User: The target is a DUF1643 domain-containing protein: MSEIVMSLRDPLRTAVGTVSFRYQLTRQWRQRDDPSLLTVIMLNPSIADALQDDRTVRRCISLADAAGADGLRVVNLFALRSTDPEGLKAVTDAVGPENDDYILDATRTSTTMVAAWGAHAFARARAQQVFEVLHREGVNLQCWGTTKDGHPRHPLYVHSSTPLVSWSPPAA

The starting minibinder is: HRLKSILTFNQKDFFEILKALKEWLKKPPSDATVKGNTITAPLDDLILEVEQFDSGEATVIVRNAQ

Predicted complex (target, then binder):
Amino acid sequence: MSEIVMSLRDPLRTAVGTVSFRYQLTRQWRQRDDPSLLTVIMLNPSIADALQDDRTVRRCISLADAAGADGLRVVNLFALRSTDPEGLKAVTDAVGPENDDYILDATRTSTTMVAAWGAHAFARARAQQVFEVLHREGVNLQCWGTTKDGHPRHPLYVHSSTPLVSWSPPAA
Amino acid sequence: HRLKSILTFNQKDFFEILKALKEWLKKPPSDATVKGNTITAPLDDLILEVEQFDSGEATVIVRNAQ
């Protein structure tokens, strides 16, 4: 069953999921009554959790801070924890049963929604599915730039001062 | 009392839970289970666990009681 894990010393540092899935990770570095939160939608979780950051989360914090956000949410196209994206292909449900709910909840509390899931071919149907759900809800996606084929770049491949631009999926 | 309401960062409810958990570290509730560095107790339809580490950090785990 899903659990929330949070630091007691820094309780806005959280992660939620199971052993197999991480549905959401949060960080906040400015305390305000009405914080500006930025959500990034990536491919899948790796090793970052409530107490542990990885290189990607640290880059997302820098990019979100440069965009003026007070905090960060990380959600994913696929919630399955894997350090190798190819591991997602071997599992019948890499999305996770609660993942869409966490993606939608992020839209209700974030001022900015950012696509950053890269250009993996196996993820295109899922990425389109997420875009359509968000578009139906009136949510506009941004990105930190695109690959040559129009897919939103992963945070590790962009400079920390890169500005956000509007994003829509490339034509099929 | 659902995990989703906590996860949407209703900050009032979130900080009320944290305030209660900090008091648990001083005086565990009478229905708590204490196992090593972990205090576990129910709160409504939730189970809360506070785990302390040697580093002096503590984590809180929140899950459904079922």

Reply: The structures and binding effects here are model predictions, so experiments might show something different.

User: With p.Val60Met, does the binder become less sticky toward the target?

Reply: Yes, it is predicted to be less sticky. Val60, in the binder's fourth strand, pairs its backbone with target Met6 and rests against Met6 and Leu8. Methionine leaves no reliably placed complex, perhaps because it is too long for that spot.

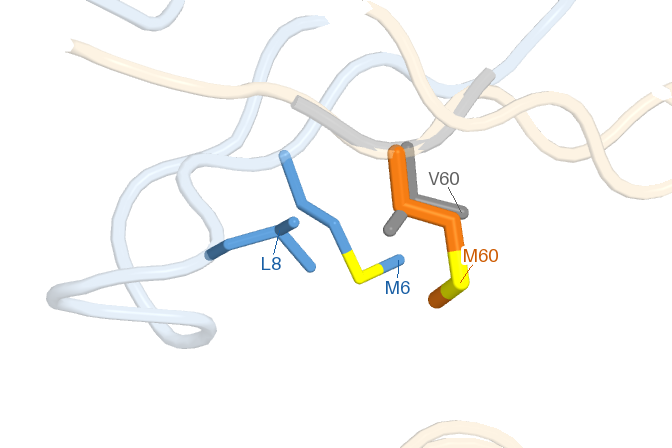
Binder p.Val60Met beside target Met6 and Leu8, with the old side chain gray, the new one orange and target residues blue. Only one of the repeated predictions is pictured each time, with dashes for its possible hydrogen bonds; only those that persist from model to model count as bonds in the text.

User: Does p.Arg63Lys hurt or help?

Reply: Neither, by prediction, so the starting design remains the template. Arg63, on the same strand, lies against target Glu3. Lysine keeps that contact and the positive charge, forming a salt bridge that brings no clear advantage.

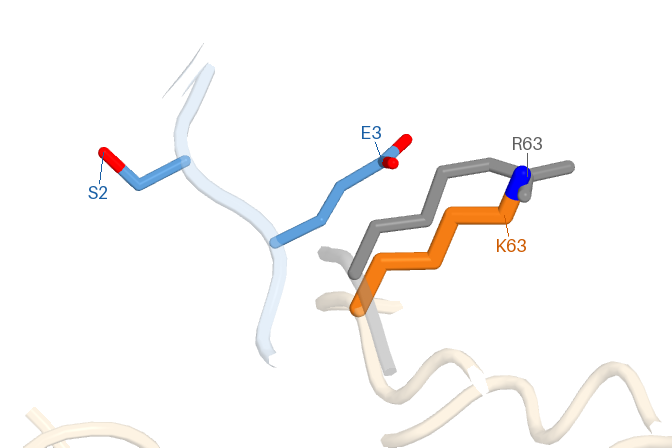
Binder p.Arg63Lys with target Ser2 and Glu3.

User: Is p.Lys22Asp with p.Glu57Tyr a gain, a loss or neutral?

Reply: A large predicted loss. Lys22, in the binder's first helix, contacts target Leu8, while Glu57, in its fourth strand, grazes target Arg9 and Leu51. The variant has no dependable placement, and neither mutation can be blamed alone.

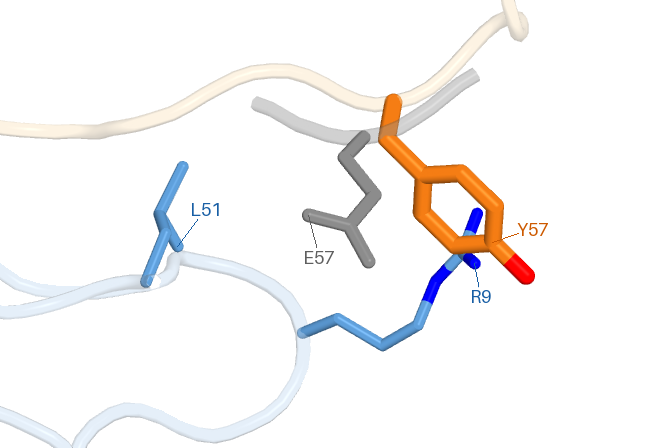
Binder p.Glu57Tyr overlaid on the template's pose, with target Arg9 and Leu51.

User: Should we expect p.Leu18Phe with p.Arg63Gln to improve the binder?

Reply: No, expect a steep decline. Binder Leu18 reaches from the helix to target Pro11, and Arg63 meets target Glu3. The variant docks uncertainly, which could reflect added bulk, lost charge or both.

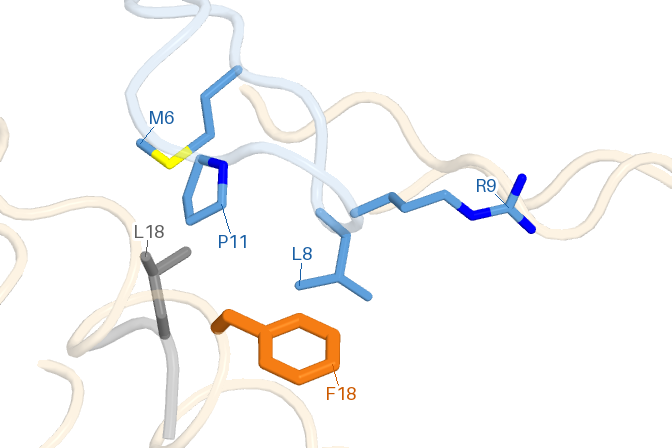
Binder p.Leu18Phe overlaid on the template's pose, with target Met6, Leu8, Arg9 and Pro11.

User: Does p.Leu25Phe with p.Glu57Arg make it less sticky?

Reply: Yes, far less in the predictions. Binder Leu25, in the helix, touches target Leu8, and no convincing complex emerges after the change. Phenylalanine might crowd Leu8, or arginine might repel target Arg9.

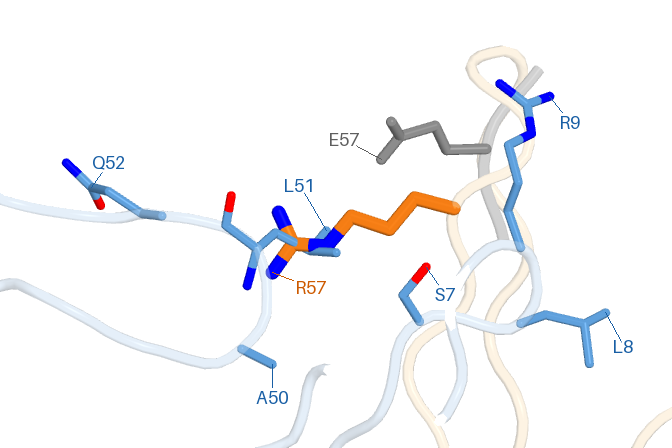
Binder p.Glu57Arg overlaid on the template's pose, near target Leu8, Arg9 and Leu51.

User: Say whether p.Arg63Asn hurts or helps.

Reply: It badly hurts predicted binding, leaving the binder's position unresolved. Since lysine is tolerated, target Glu3 seems to favor a long, positive neighbor over a short, neutral one.

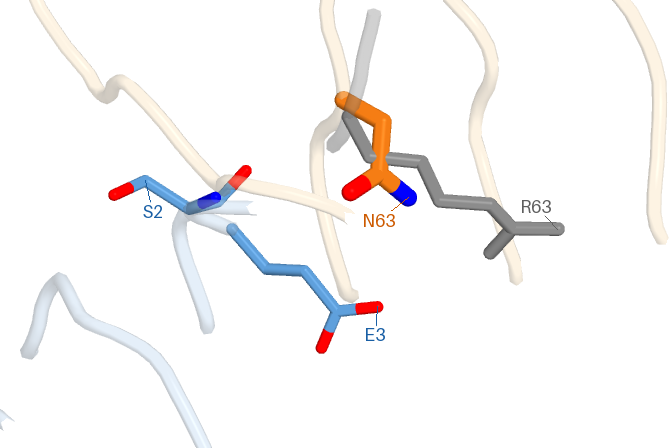
Binder p.Arg63Asn overlaid on the template's pose, with target Ser2 and Glu3.

User: Label p.Leu18Ala with p.Thr59Val as gain, loss or neutral.

Reply: A large predicted gain, and this becomes the template. Ala18 still touches target Pro11, while Val59, in the fourth strand, keeps target Leu51 and adds Val5. Binder Gln11 now meets target Leu12 and Arg32, and binder Phe15 reaches Pro11. Alanine may let the helix settle, and valine may suit its nonpolar neighbors, but their contributions are not separated.

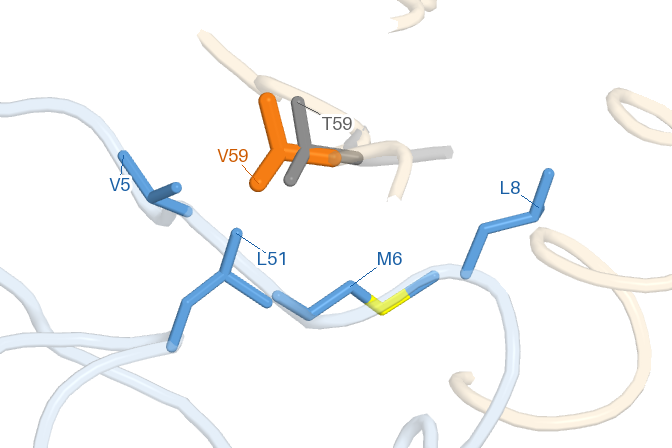
Binder p.Thr59Val with target Val5, Met6, Leu8 and Leu51.

User: If we introduce p.Ile61Met, should the binder improve?

Reply: No, expect a sharp decline. Ile61, in the fourth strand, sits against target Glu3 and Val5. Methionine only skims them, and the binder shifts, parting its Lys22 from target Leu8. A branched side chain probably braces this strand better.

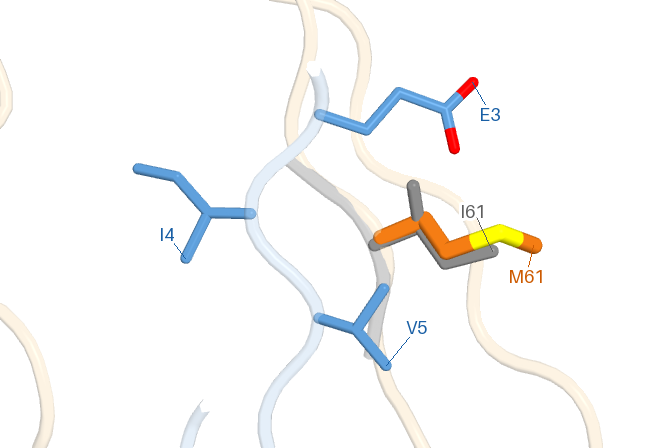
Binder p.Ile61Met with target Glu3, Ile4 and Val5.

User: Is the p.Val62Glu variant less sticky?

Reply: Yes, it is modelled as much less sticky. Binder Val62 pairs its backbone with target Ile4, whereas glutamate yields no trustworthy arrangement. Its charge and weaker preference for strands may unsettle that pairing.

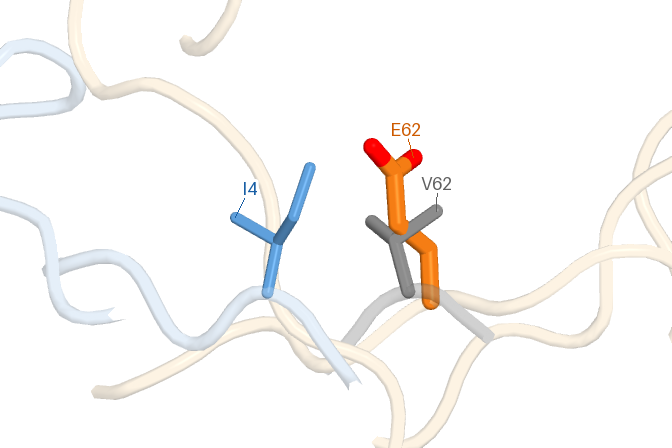
Binder p.Val62Glu overlaid on the template's pose, with target Ile4.

User: Does p.Phe14Ser help or hurt?

Reply: It is predicted to hurt greatly. Phe14, in the binder's helix, spans target Ile4, Met6, Pro11 and Leu12. Serine instead hydrogen-bonds to target Thr14 and Gln24 in a shifted complex, apparently a poor trade for covering that hydrophobic patch.

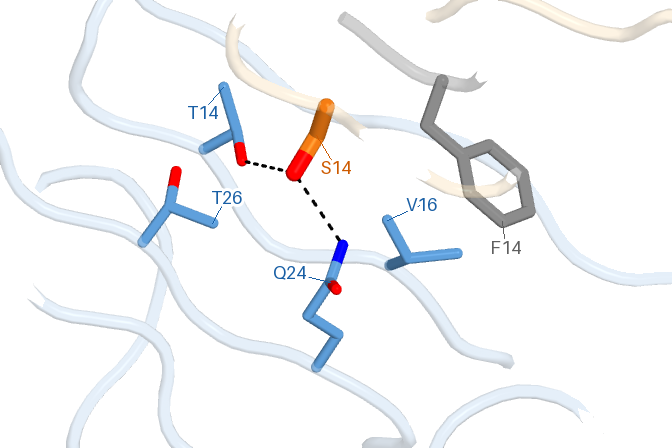
Binder p.Phe14Ser, with the template overlaid on the new pose, near target Thr14 and Gln24.

User: Gain, loss or neutral for p.Leu7Glu?

Reply: A computed gain, carried into the template. Leu7, in a binder loop, lies against target Tyr102 and Asp105. Glutamate instead sits near target Glu98, a like charge that should repel it. Binder Phe14 picks up target Thr14, but other contacts disappear, so the gain has no clear explanation.

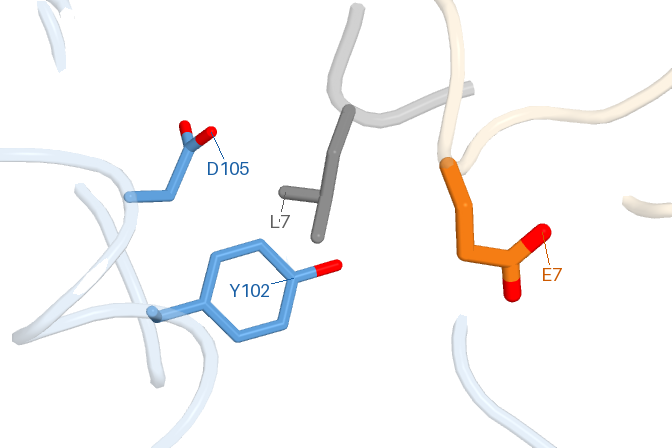
Binder p.Leu7Glu with target Tyr102 and Asp105.

User: Should we expect improvement from p.Lys22Ile?

Reply: No, expect a large decline. Lys22 leans on target Leu8, while isoleucine holds no consistent contact, and binder Gln11 loses target Leu12 and Gln28. Lysine's reach may be what matters.

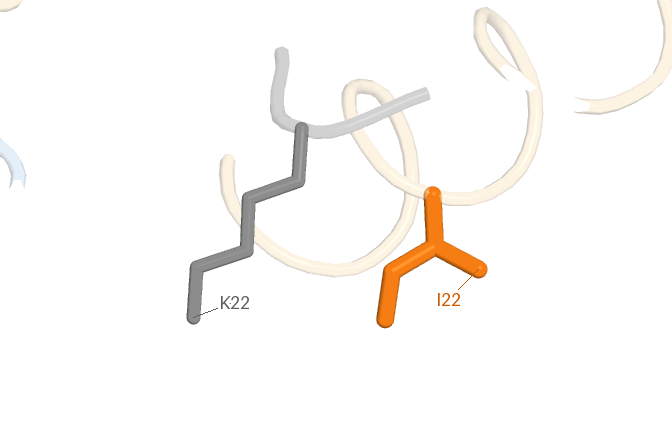
Binder p.Lys22Ile, with the template overlaid on the new pose and no target residue near enough to draw.

User: Does p.Ile6Arg leave the binder less sticky?

Reply: Yes, far less by prediction. Ile6, in the binder's early loop, contacts target Glu3 and Ile4. Arginine instead forms a salt bridge with target Asp101, close to the positive target Arg108. Lost packing and repulsion plausibly outweigh the bridge.

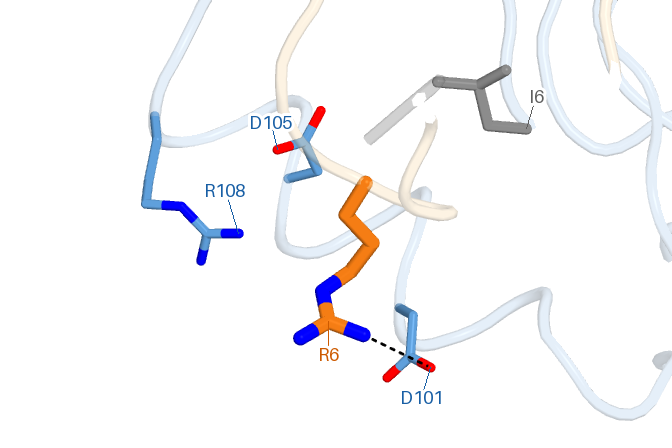
Binder p.Ile6Arg, with the template overlaid on the new pose, near target Asp101, Asp105 and Arg108.

User: Say whether p.Glu57Trp hurts or helps.

Reply: It severely hurts modelled binding. In the current template, Glu57 forms a salt bridge with target Arg9. Bulky, uncharged tryptophan cannot, which may be why the variant finds no settled position.

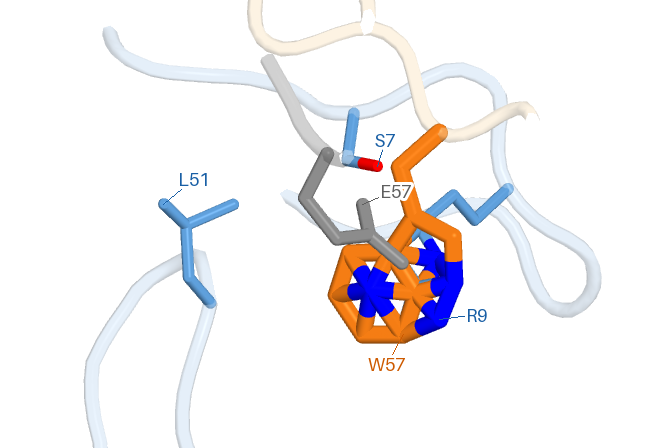
Binder p.Glu57Trp with target Ser7, Arg9 and Leu51.

User: How would you label p.Leu21Phe?

Reply: A large predicted loss. At this helix position, both leucine and phenylalanine only brush target Leu8, so contacts explain little. The ring may crowd the binder's own packing.

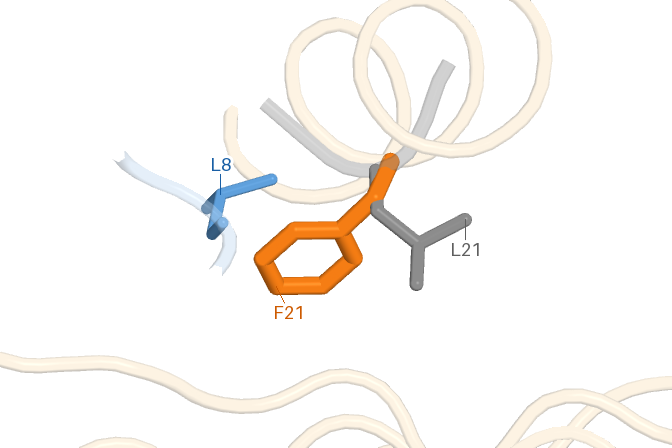
Binder p.Leu21Phe with target Leu8.

User: Would p.Ala18Phe improve the binder?

Reply: No, a steep decline is expected. Phenylalanine keeps alanine's contact with target Pro11 and adds Leu8, but binder Phe14 loses Pro11 and Leu12, and binder Gln11 loses its hydrogen bond to target Arg32. Bulk here seems to hold the helix off the target's loops.

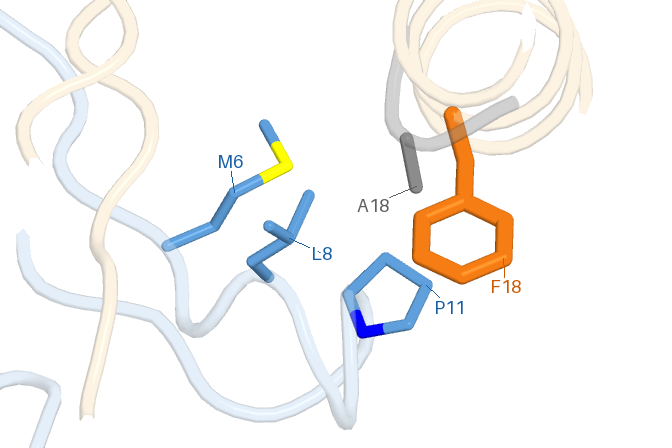
Binder p.Ala18Phe with target Met6, Leu8 and Pro11.

User: With p.Leu21Ala, is the binder less sticky?

Reply: No, it is predicted to be stickier and becomes the template. Alanine, like leucine, hardly reaches target Leu8. Binder Ile61 regains target Val5, while binder Val60 loses Leu8. Given the phenylalanine result, a small residue may let the helix sit better, though the contacts do not establish this.

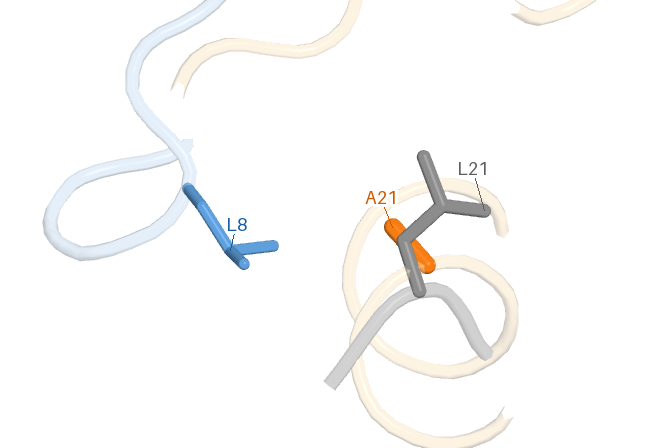
Binder p.Leu21Ala with target Leu8.

User: Which design ranks highest, and what does this target want?

Reply: The best carries p.Leu7Glu, p.Leu18Ala, p.Leu21Ala and p.Thr59Val, with a confidently modelled interface and far better predicted binding than the start: HRLKSIETFNQKDFFEIAKAAKEWLKKPPSDATVKGNTITAPLDDLILEVEQFDSGEAVVIVRNAQ

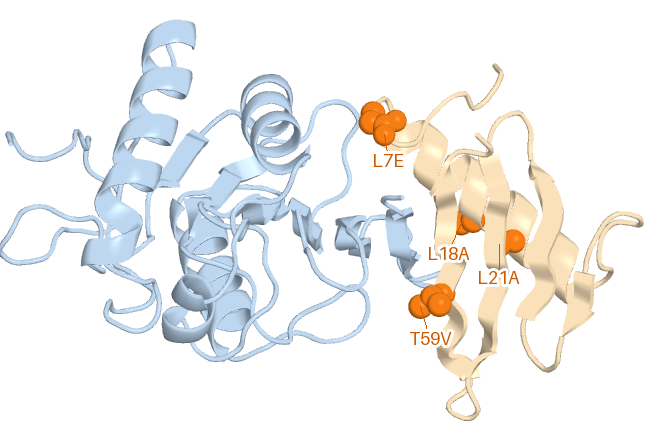
The final complex, with the target pale blue, the binder pale orange and side chains that differ from the start as orange spheres.

The predictions favor a binder strand whose Ala58, Val60 and Val62 pair backbones with target Leu8, Met6 and Ile4. They prefer branched, nonpolar residues at binder positions 59 to 62, flanked by Glu57 facing target Arg9 and by arginine or lysine at 63 facing target Glu3.

In the binder's helix, they favor aromatic Phe14 over the hydrophobic patch, small residues at 18 and 21, and the long Lys22 against target Leu8. In its loop, they favor nonpolar Ile6 and, for unclear reasons, Glu7. They disfavor phenylalanine at 18 or 21, methionine at 60 or 61, glutamate at 62, and trading hydrophobic packing at 6 or 14 for polar contacts.